# Side-chain changes in a minibinder against a Simiduia anti-anti-sigma factor

The site on this Simiduia anti-anti-sigma factor mixes hydrophobic helical surface with acidic and basic side chains. A binder must cover the greasy parts without stranding nearby polar groups. All structures and binding effects here come from modeling, and none has been tested experimentally.

Target: MSTDHQQDRLIGGGASSRASLGERRTLCISVSGRFGLDAHQAFRDAYQPFLMRARRCEIDLHDCEGIDSAGLAQLLILRDLIGLEQSQFLLKGCSADVCRLLGYANFDRLFTVIPR

Starting binder: SEELVEALFDVLVDMFRKFGGTLSPSSKKDLKEVIESFLSSREGLKVLRDQLKRDLKAIEKRGKEDYKDDAKKLKKAIKVLEKELKK

Structure prediction before any mutation:
């Protein structure tokens, strides 16, 4: 049985999202562009095939230009769907602006935030 | 204010649902707390206002009658935030 269920690349309006399942059942999602309302469906479509198998999650925000309320909501939805604790859910590669935004959202209580 | 938090929560929940982002009761509670946190500082208010303006542009770009009520609610919320920022 393959640990890589699907290697589809999804390109949305304002952002693109790619997901894969890696070692130790880690759901790895990269987001490029602005993570907002137009990117909502693409993000959900990217991770949906892996939901049942994921035990950890890492969101790579290195190429993310910014996160809007819809992006924040999608992170909350995903966290709830998988049932992960702060230590199991990483938001990594965050720019200074994104880190500050996540601070206003109080997200470091819900996710492990790792700056670029 | 409590009224502003509730108004923003309602429009965002409804809007996200139309884009396929249905929130569970737990996620709705988290979202409300996120809104409260944004509204707790002047810089947070500015960031949220800018996010809502971007949402409004995205809805208006689609030009669909389905989002007419959401656009109206967003415009109203943005106006309230801008008034708060002028204080």
């Amino acid at each position: 049985m393959s640990t890589d269920h699907q290697q589809d690349r999804l390109i949305g309006g304002g952002a693109s999202s790619r997901a894969s399942l890696g070692e130790r059942r880690t759901l790895c999602i990269s987001v490029s562009g602005r993570f907002g309302l137009d990117a909502h469906q693409a993000f959900r479509d990217a991770y949906q095939p892996f939901l049942m198998r994921a035990r950890r999650c890492e969101i790579d925000l290195h190429d993310c230009e910014g996160i809007d309320s819809a992006g924040l909501a999608q992170l909350l939805i995903l966290r709830d769907l998988i049932g992960l604790e702060q230590s199991q859910f990483l938001l990594k590669g965050c720019s200074a602006d994104v880190c500050r935004l996540l601070g206003y959202a109080n997200f470091d209580r819900l996710f492990t935030v790792i700056p670029r | 204010s409590e009224e502003l938090v509730e108004a923003l929560f309602d429009v965002l929940v409804d809007m996200f649902r139309k884009f396929g982002g249905t929130l569970s009761p737990s996620s709705k509670k988290d979202l409300k707390e996120v809104i409260e946190s944004f509204l707790s500082s002047r810089e947070g208010l500015k960031v949220l206002r800018d996010q809502l303006k971007r949402d409004l542009k995205a809805i208006e770009k689609r030009g669909k009658e389905d989002y007419k009520d959401d656009a109206k609610k967003l415009k109203k919320a943005i106006k309230v935030l801008e008034k708060e920022l002028k204080k």

The binder has three helices. Helix 1 lies against target L37, A70 and A73, and the following loop reaches I77 and D80. Helix 2 covers target Y104 and A105, while helix 3 meets R34, D68 and S69. Mutations are always in the binder, and each design is built from and compared with the best design so far.

## 1. G20->L and V34->A

G20 in helix 1 only grazes target H40 and R44, while V34 in helix 2 rests on target A105. The pair is predicted to be advantageous, and both are carried forward. L20 reaches target L37, H40, A70 and Q74, probably filling space that glycine leaves empty. A34 keeps the contact with A105.

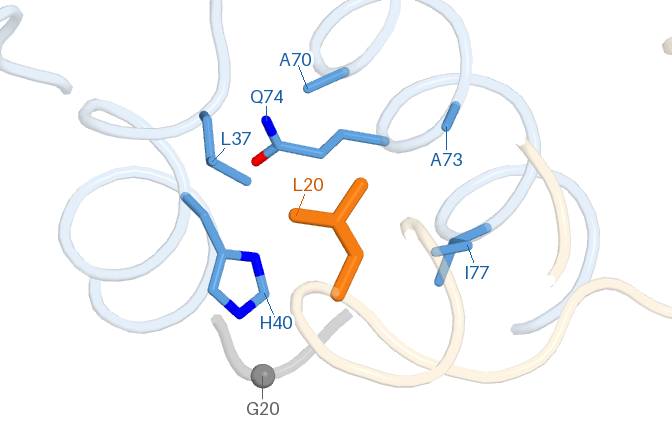
G20->L near target L37, H40, A70 and Q74, with the old side chain gray, the new one orange and target residues blue. These views use one predicted model apiece and draw its polar contacts as dashes; only those that persist from model to model count as bonds in the text.

## 2. L20->H, A34->Y and R54->N

L20 covers target L37 and A70, A34 touches A105, and R54 in helix 3 forms a salt bridge with D68. This design is predicted to be very damaging. H20 hydrogen-bonds to target Q74 but leaves L37 and A70, Y34 adds L72, and N54 hydrogen-bonds to D68. Lost hydrophobic packing at position 20 is one plausible cause.

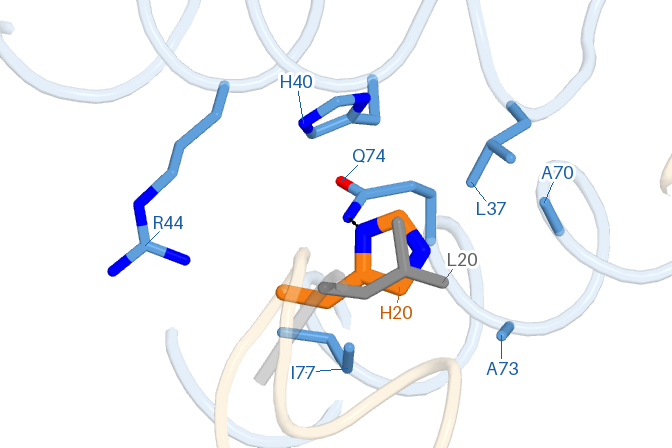
L20->H near target L37, H40, R44 and Q74.

## 3. T22->S, F38->L and E43->R

Loop residue T22 skims target I77, F38 in helix 2 spans L101, Y104 and A105, and E43 in helix 3 touches Y104. Together, the mutations are predicted to be harmful. S22 changes little and R43 hydrogen-bonds to target Y104, but L38 retains only Y104, suggesting that leucine underfills this patch.

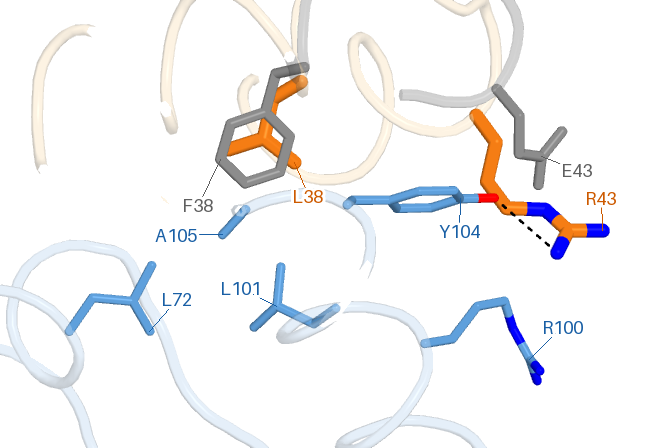
F38->L and E43->R near target L101, Y104 and A105.

## 4. F16->L and R54->K

F16 in helix 1 lies across target S69, A70 and A73, and R54 pairs with D68. The combination is predicted to be severely harmful. L16 loses target S69, while K54 loses the salt bridge yet stays near positively charged target R34. Both mutations preserve chemical class, but shape and reach probably matter too.

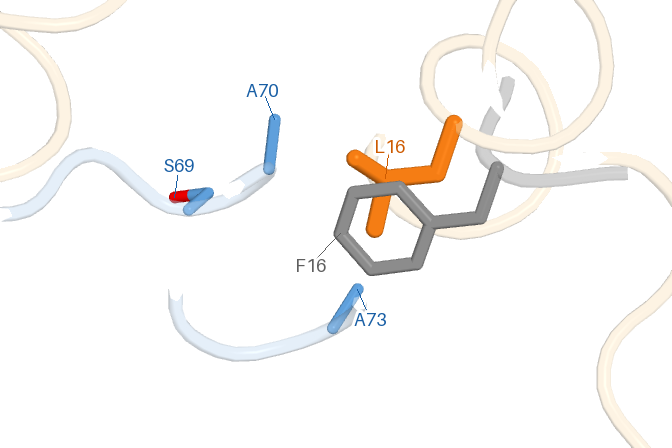
F16->L near target S69, A70 and A73.

## 5. F19->G, A34->R and D55->L

F19 in helix 1 leans on target L37, A34 meets A105, and D55 in helix 3 hydrogen-bonds to S69. Changing all three is predicted to be highly damaging. Arginine at position 34 extends to target L72, N106 and L110, and L55 touches L37. These additions apparently cannot offset losing the phenyl ring and the bond to S69.

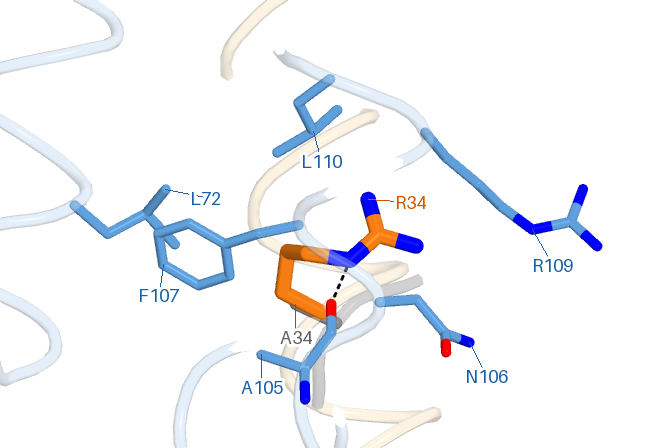
A34->R near target L72, A105, N106 and L110.

## 6. F38->Y and A58->R

F38 sits on target L101, Y104 and A105, and A58 in helix 3 touches L37. The result is predicted to be very harmful. Y38 exchanges target L101 for L72. R58 gains a salt bridge with target D38, but binder K61 loses its own. The hydroxyl may suit the hydrophobic patch poorly, and the new ion pair may merely replace the old.

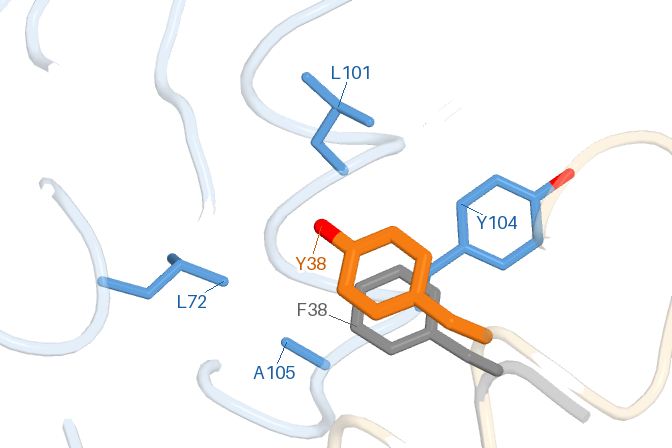
F38->Y near target L72, L101, Y104 and A105.

## 7. F19->R, F38->V and D55->T

F19 contacts target L37, F38 covers the patch around Y104, and D55 bonds to S69. This set is predicted to be strongly damaging. R19 and V38 keep their predecessors' partners, and T55 hydrogen-bonds to target R34 and D68 instead of S69. Elsewhere, binder L20 leaves target L37 and binder L23 leaves L76, so the cost may come from a shifted fit.

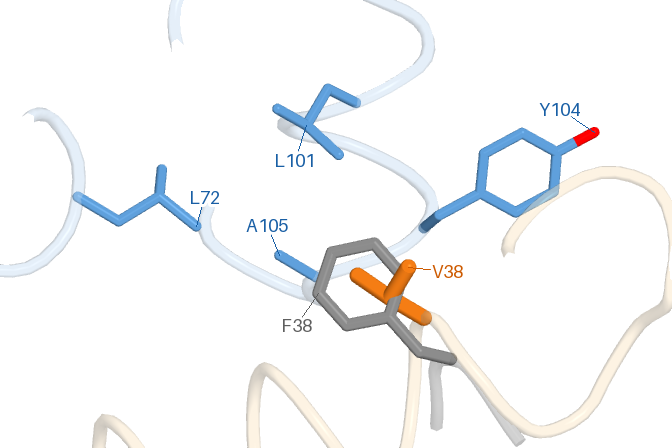
F38->V near target L101, Y104 and A105.

## 8. L12->H and R54->K

L12 in helix 1 has little contact with target S69, whereas R54 lies against R34 and D68. These mutations are predicted to be very harmful. H12 remains peripheral, and K54 hardly engages the target. Lysine again fails to replace arginine's contacts, although histidine could also disturb the binder's own packing.

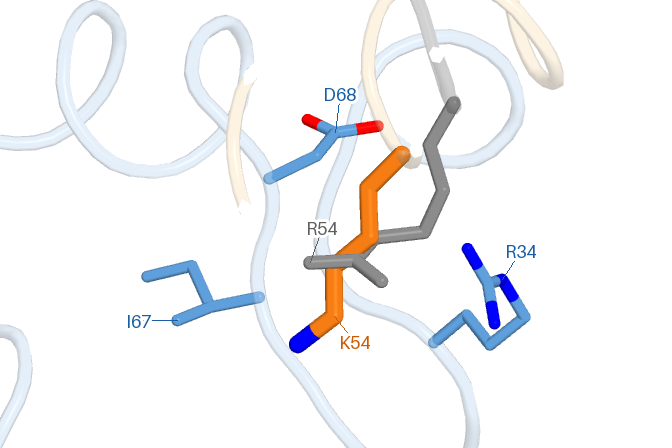
R54->K near target R34, I67 and D68.

## 9. L23->Q, Q51->N and R54->S

Loop residue L23 covers target L76 and I77. In helix 3, Q51 bonds to the backbone of target I67 and touches D68 and L101, while R54 pairs with D68. The design is predicted to be severely damaging. N51 bonds to the target S69 backbone and S54 to R34 and D68, but Q23 has no stable partner. Losing the loop's hydrophobic anchor is a likely contributor.

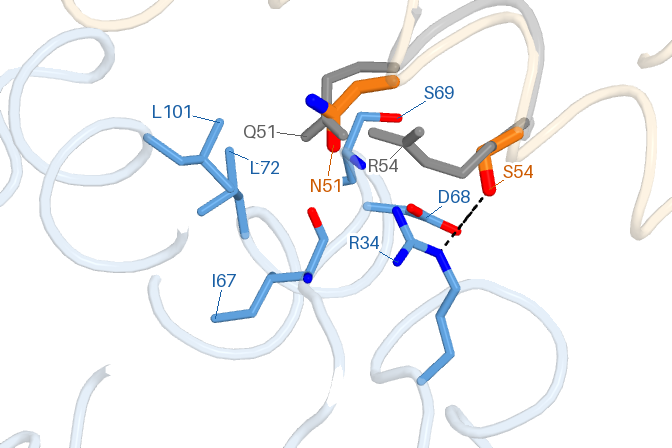
Q51->N and R54->S near target R34, D68 and S69.

## 10. F19->Y, L23->F and S24->V

F19 touches target L37, L23 rests on L76 and I77, and neighboring S24 hydrogen-bonds to D80. Their replacement is predicted to be highly harmful. Y19 keeps target L37, but neither F23 nor V24 holds a lasting contact, and binder S27 loses its bonds to target R79 and D80. The loop appears to disengage, perhaps because valine lacks serine's hydroxyl.

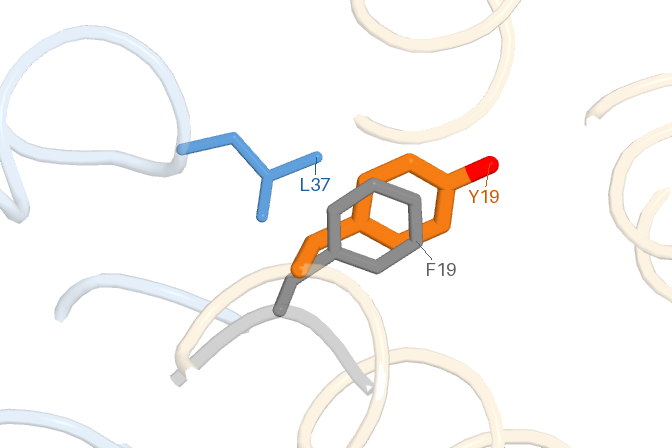
F19->Y near target L37.

## 11. L23->Y, R54->L and R62->Q

L23 meets target L76 and I77, R54 pairs with D68, and R62 in helix 3 lies on L37. This trio is predicted to be very damaging. Y23 keeps only target I77, L54 touches D68, and Q62 hydrogen-bonds to D38. The ring may fit the loop site poorly, and leucine offers the D68 carboxylate no polar partner.

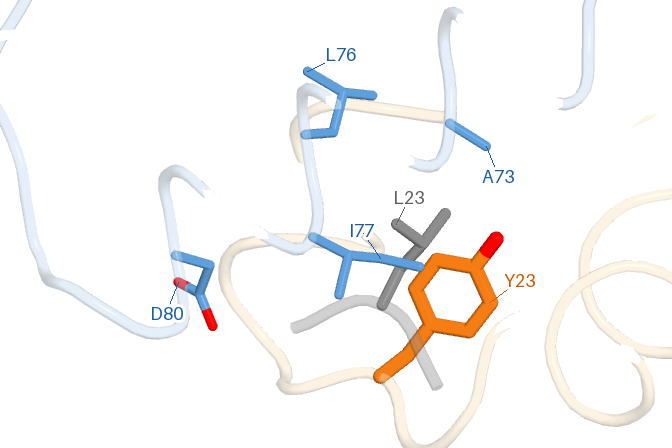
L23->Y near target L76, I77 and D80.

## 12. S37->G, Q51->A and R54->N

S37 in helix 2 hydrogen-bonds to target Y104 and N106, Q51 bonds to I67, and R54 pairs with D68 beside R34. The mutations are predicted to be helpful, and all three are carried forward.

G37 makes little contact and A51 touches target D68. N54 hydrogen-bonds to D68 without placing a positive charge beside target R34. Binder F38 gains target L72 and a backbone hydrogen bond with Y104, so smaller side chains may let the helices settle closer. R54->N also appears in design 2, and its individual effect is unresolved.

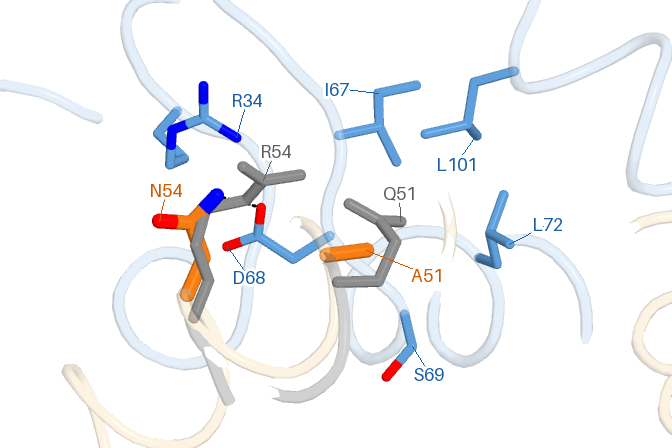
Q51->A and R54->N near target R34, I67 and D68.

## 13. E43->Q and D55->N

E43 now only brushes target Y104. D55, though close to negatively charged target D68, hydrogen-bonds to S69 and the backbone of S69 and A70. Neutralizing both is predicted to be damaging. Q43 touches target Y104, and N55 keeps a bond to S69 but loses the backbone bonds. A carboxylate accepts such bonds well, which may outweigh its repulsion from D68.

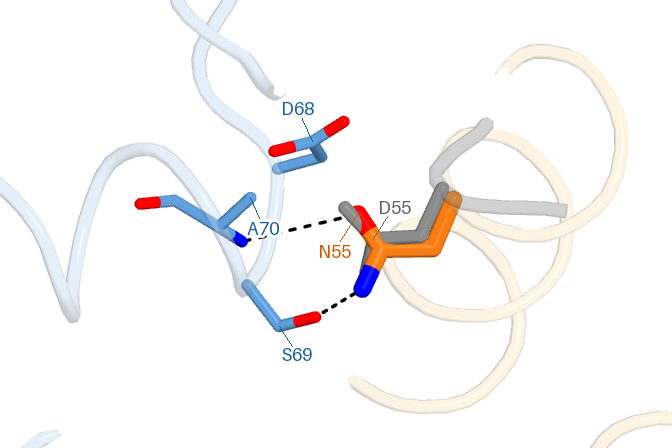
D55->N near target D68, S69 and A70.

## 14. L20->Q and A58->I

L20 and A58 both touch target L37, with L20 also reaching H40, A70 and Q74. The pair is predicted to be strongly harmful. Q20 hydrogen-bonds to target Q74 and R44 but leaves L37. I58 adds target D38, which loses its salt bridge with binder K61. Polarity at 20 and crowding at 58 are both possible causes.

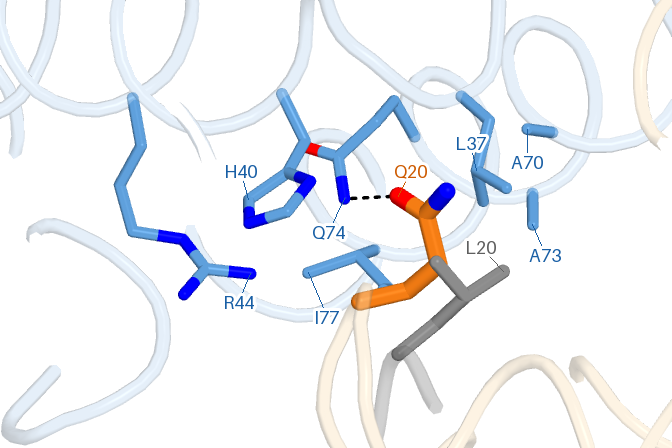
L20->Q near target L37, R44, A70 and Q74.

## 15. M15->R, E33->R and R62->K

M15 in helix 1 grazes target S69, E33 in helix 2 forms a salt bridge with R109, and R62 lies on L37. The design is predicted to be harmful. R15 bonds to target S69 and K62 pairs with D38. However, R33 loses the bridge and binder N54 leaves target R34 and D68, losses that may outweigh the additions.

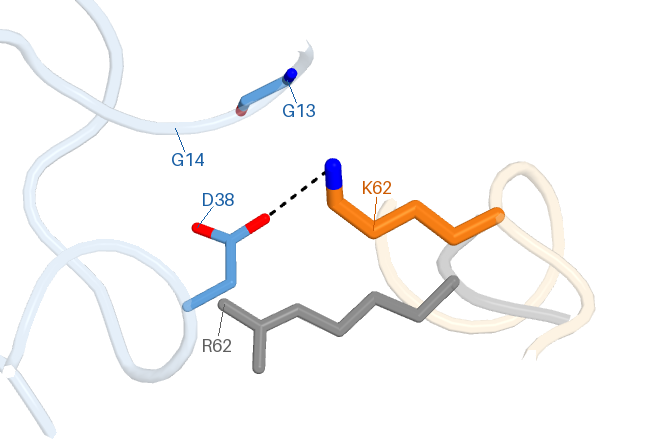
R62->K near target G13, G14 and D38, with the old binder laid onto the new pose.

## 16. L20->I, L23->F and L31->M

L20 spans target L37, H40, A70 and Q74, L23 covers L76 and I77, and L31 in helix 2 skims L76. These hydrophobic exchanges are predicted to be damaging. I20 adds target I77, F23 trades L76 for A73, and M31 reaches A73 and L76. Binder S24 and S27 lose hydrogen bonds to target D80, suggesting that the added bulk displaces the loop.

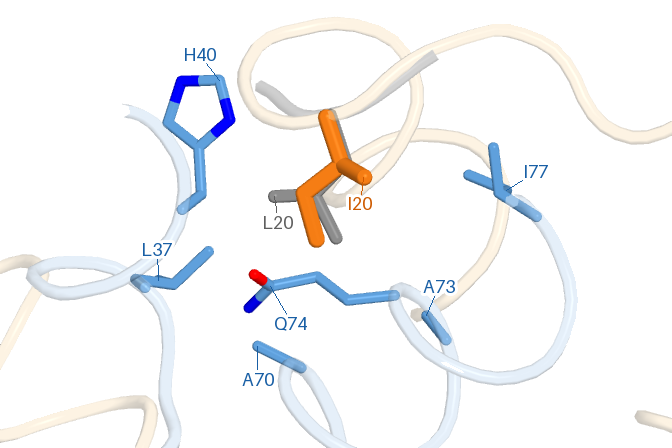
L20->I near target L37, H40, Q74 and I77.

## 17. L20->R and A58->L

L20 fills the space by target L37 and A70, and A58 also touches L37. Replacing both is predicted to be severely damaging. R20 makes only a backbone hydrogen bond with target R44, L58 shifts to R34, and binder N54 loses D68. As with histidine and glutamine, a polar residue at 20 seems to sacrifice useful packing.

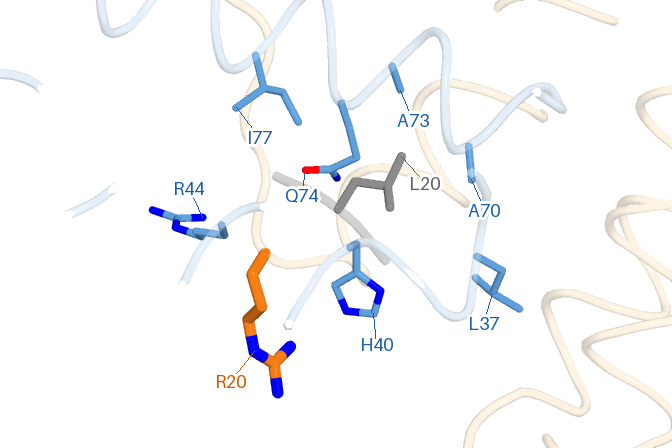
L20->R near target L37, H40, R44 and A70.

## 18. E33->R, E43->L and N54->H

E33 pairs with target R109, E43 brushes Y104, and N54 hydrogen-bonds to D68. This combination is predicted to be tolerated, with essentially no change, and is not carried forward. R33 keeps a backbone bond to target N106, L43 stays peripheral, and H54 still touches R34 and D68. The lost salt bridge and hydrogen bond thus appear dispensable here, so neither loss readily explains design 15.

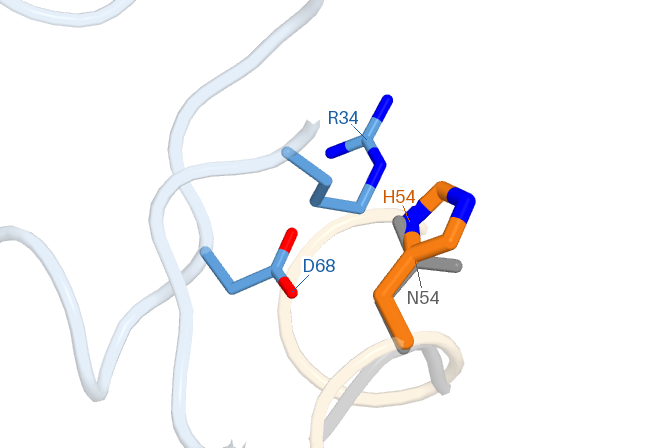
N54->H near target R34 and D68.

## What the predictions favor

Design 12 is the best overall and is predicted to bind far better than the start, with a confidently modeled interface. It carries G20->L, V34->A, S37->G, Q51->A and R54->N.

Final binder: SEELVEALFDVLVDMFRKFLGTLSPSSKKDLKEAIEGFLSSREGLKVLRDALKNDLKAIEKRGKEDYKDDAKKLKKAIKVLEKELKK

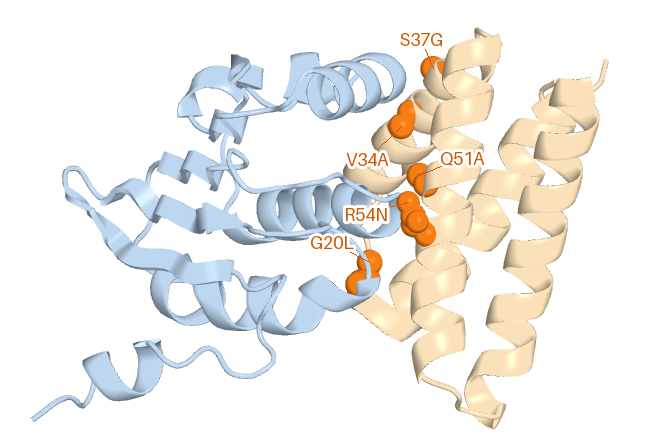
The final complex, with the target pale blue, the binder pale orange and side chains that differ from the start as orange spheres.

Because every design combines mutations, preferences at single positions are inferences. The predictions favor a hydrophobic center: binder F16, F19 and L20 over target L37, A70 and A73, L23 on L76 and I77, and F38 on L72, L101, Y104 and A105. Small residues at binder positions 34, 37, 51 and 58 appear to allow a close fit.

Around this center, the models favor binder serines 24 and 27 facing target D80, aspartate 55 accepting hydrogen bonds from S69 and A70, and a neutral polar residue at 54 beside R34 and D68. They disfavor polar residues at 20, aromatic or polar residues at 23, lysine at 54, replacement of F38, and new contacts gained at the expense of central packing.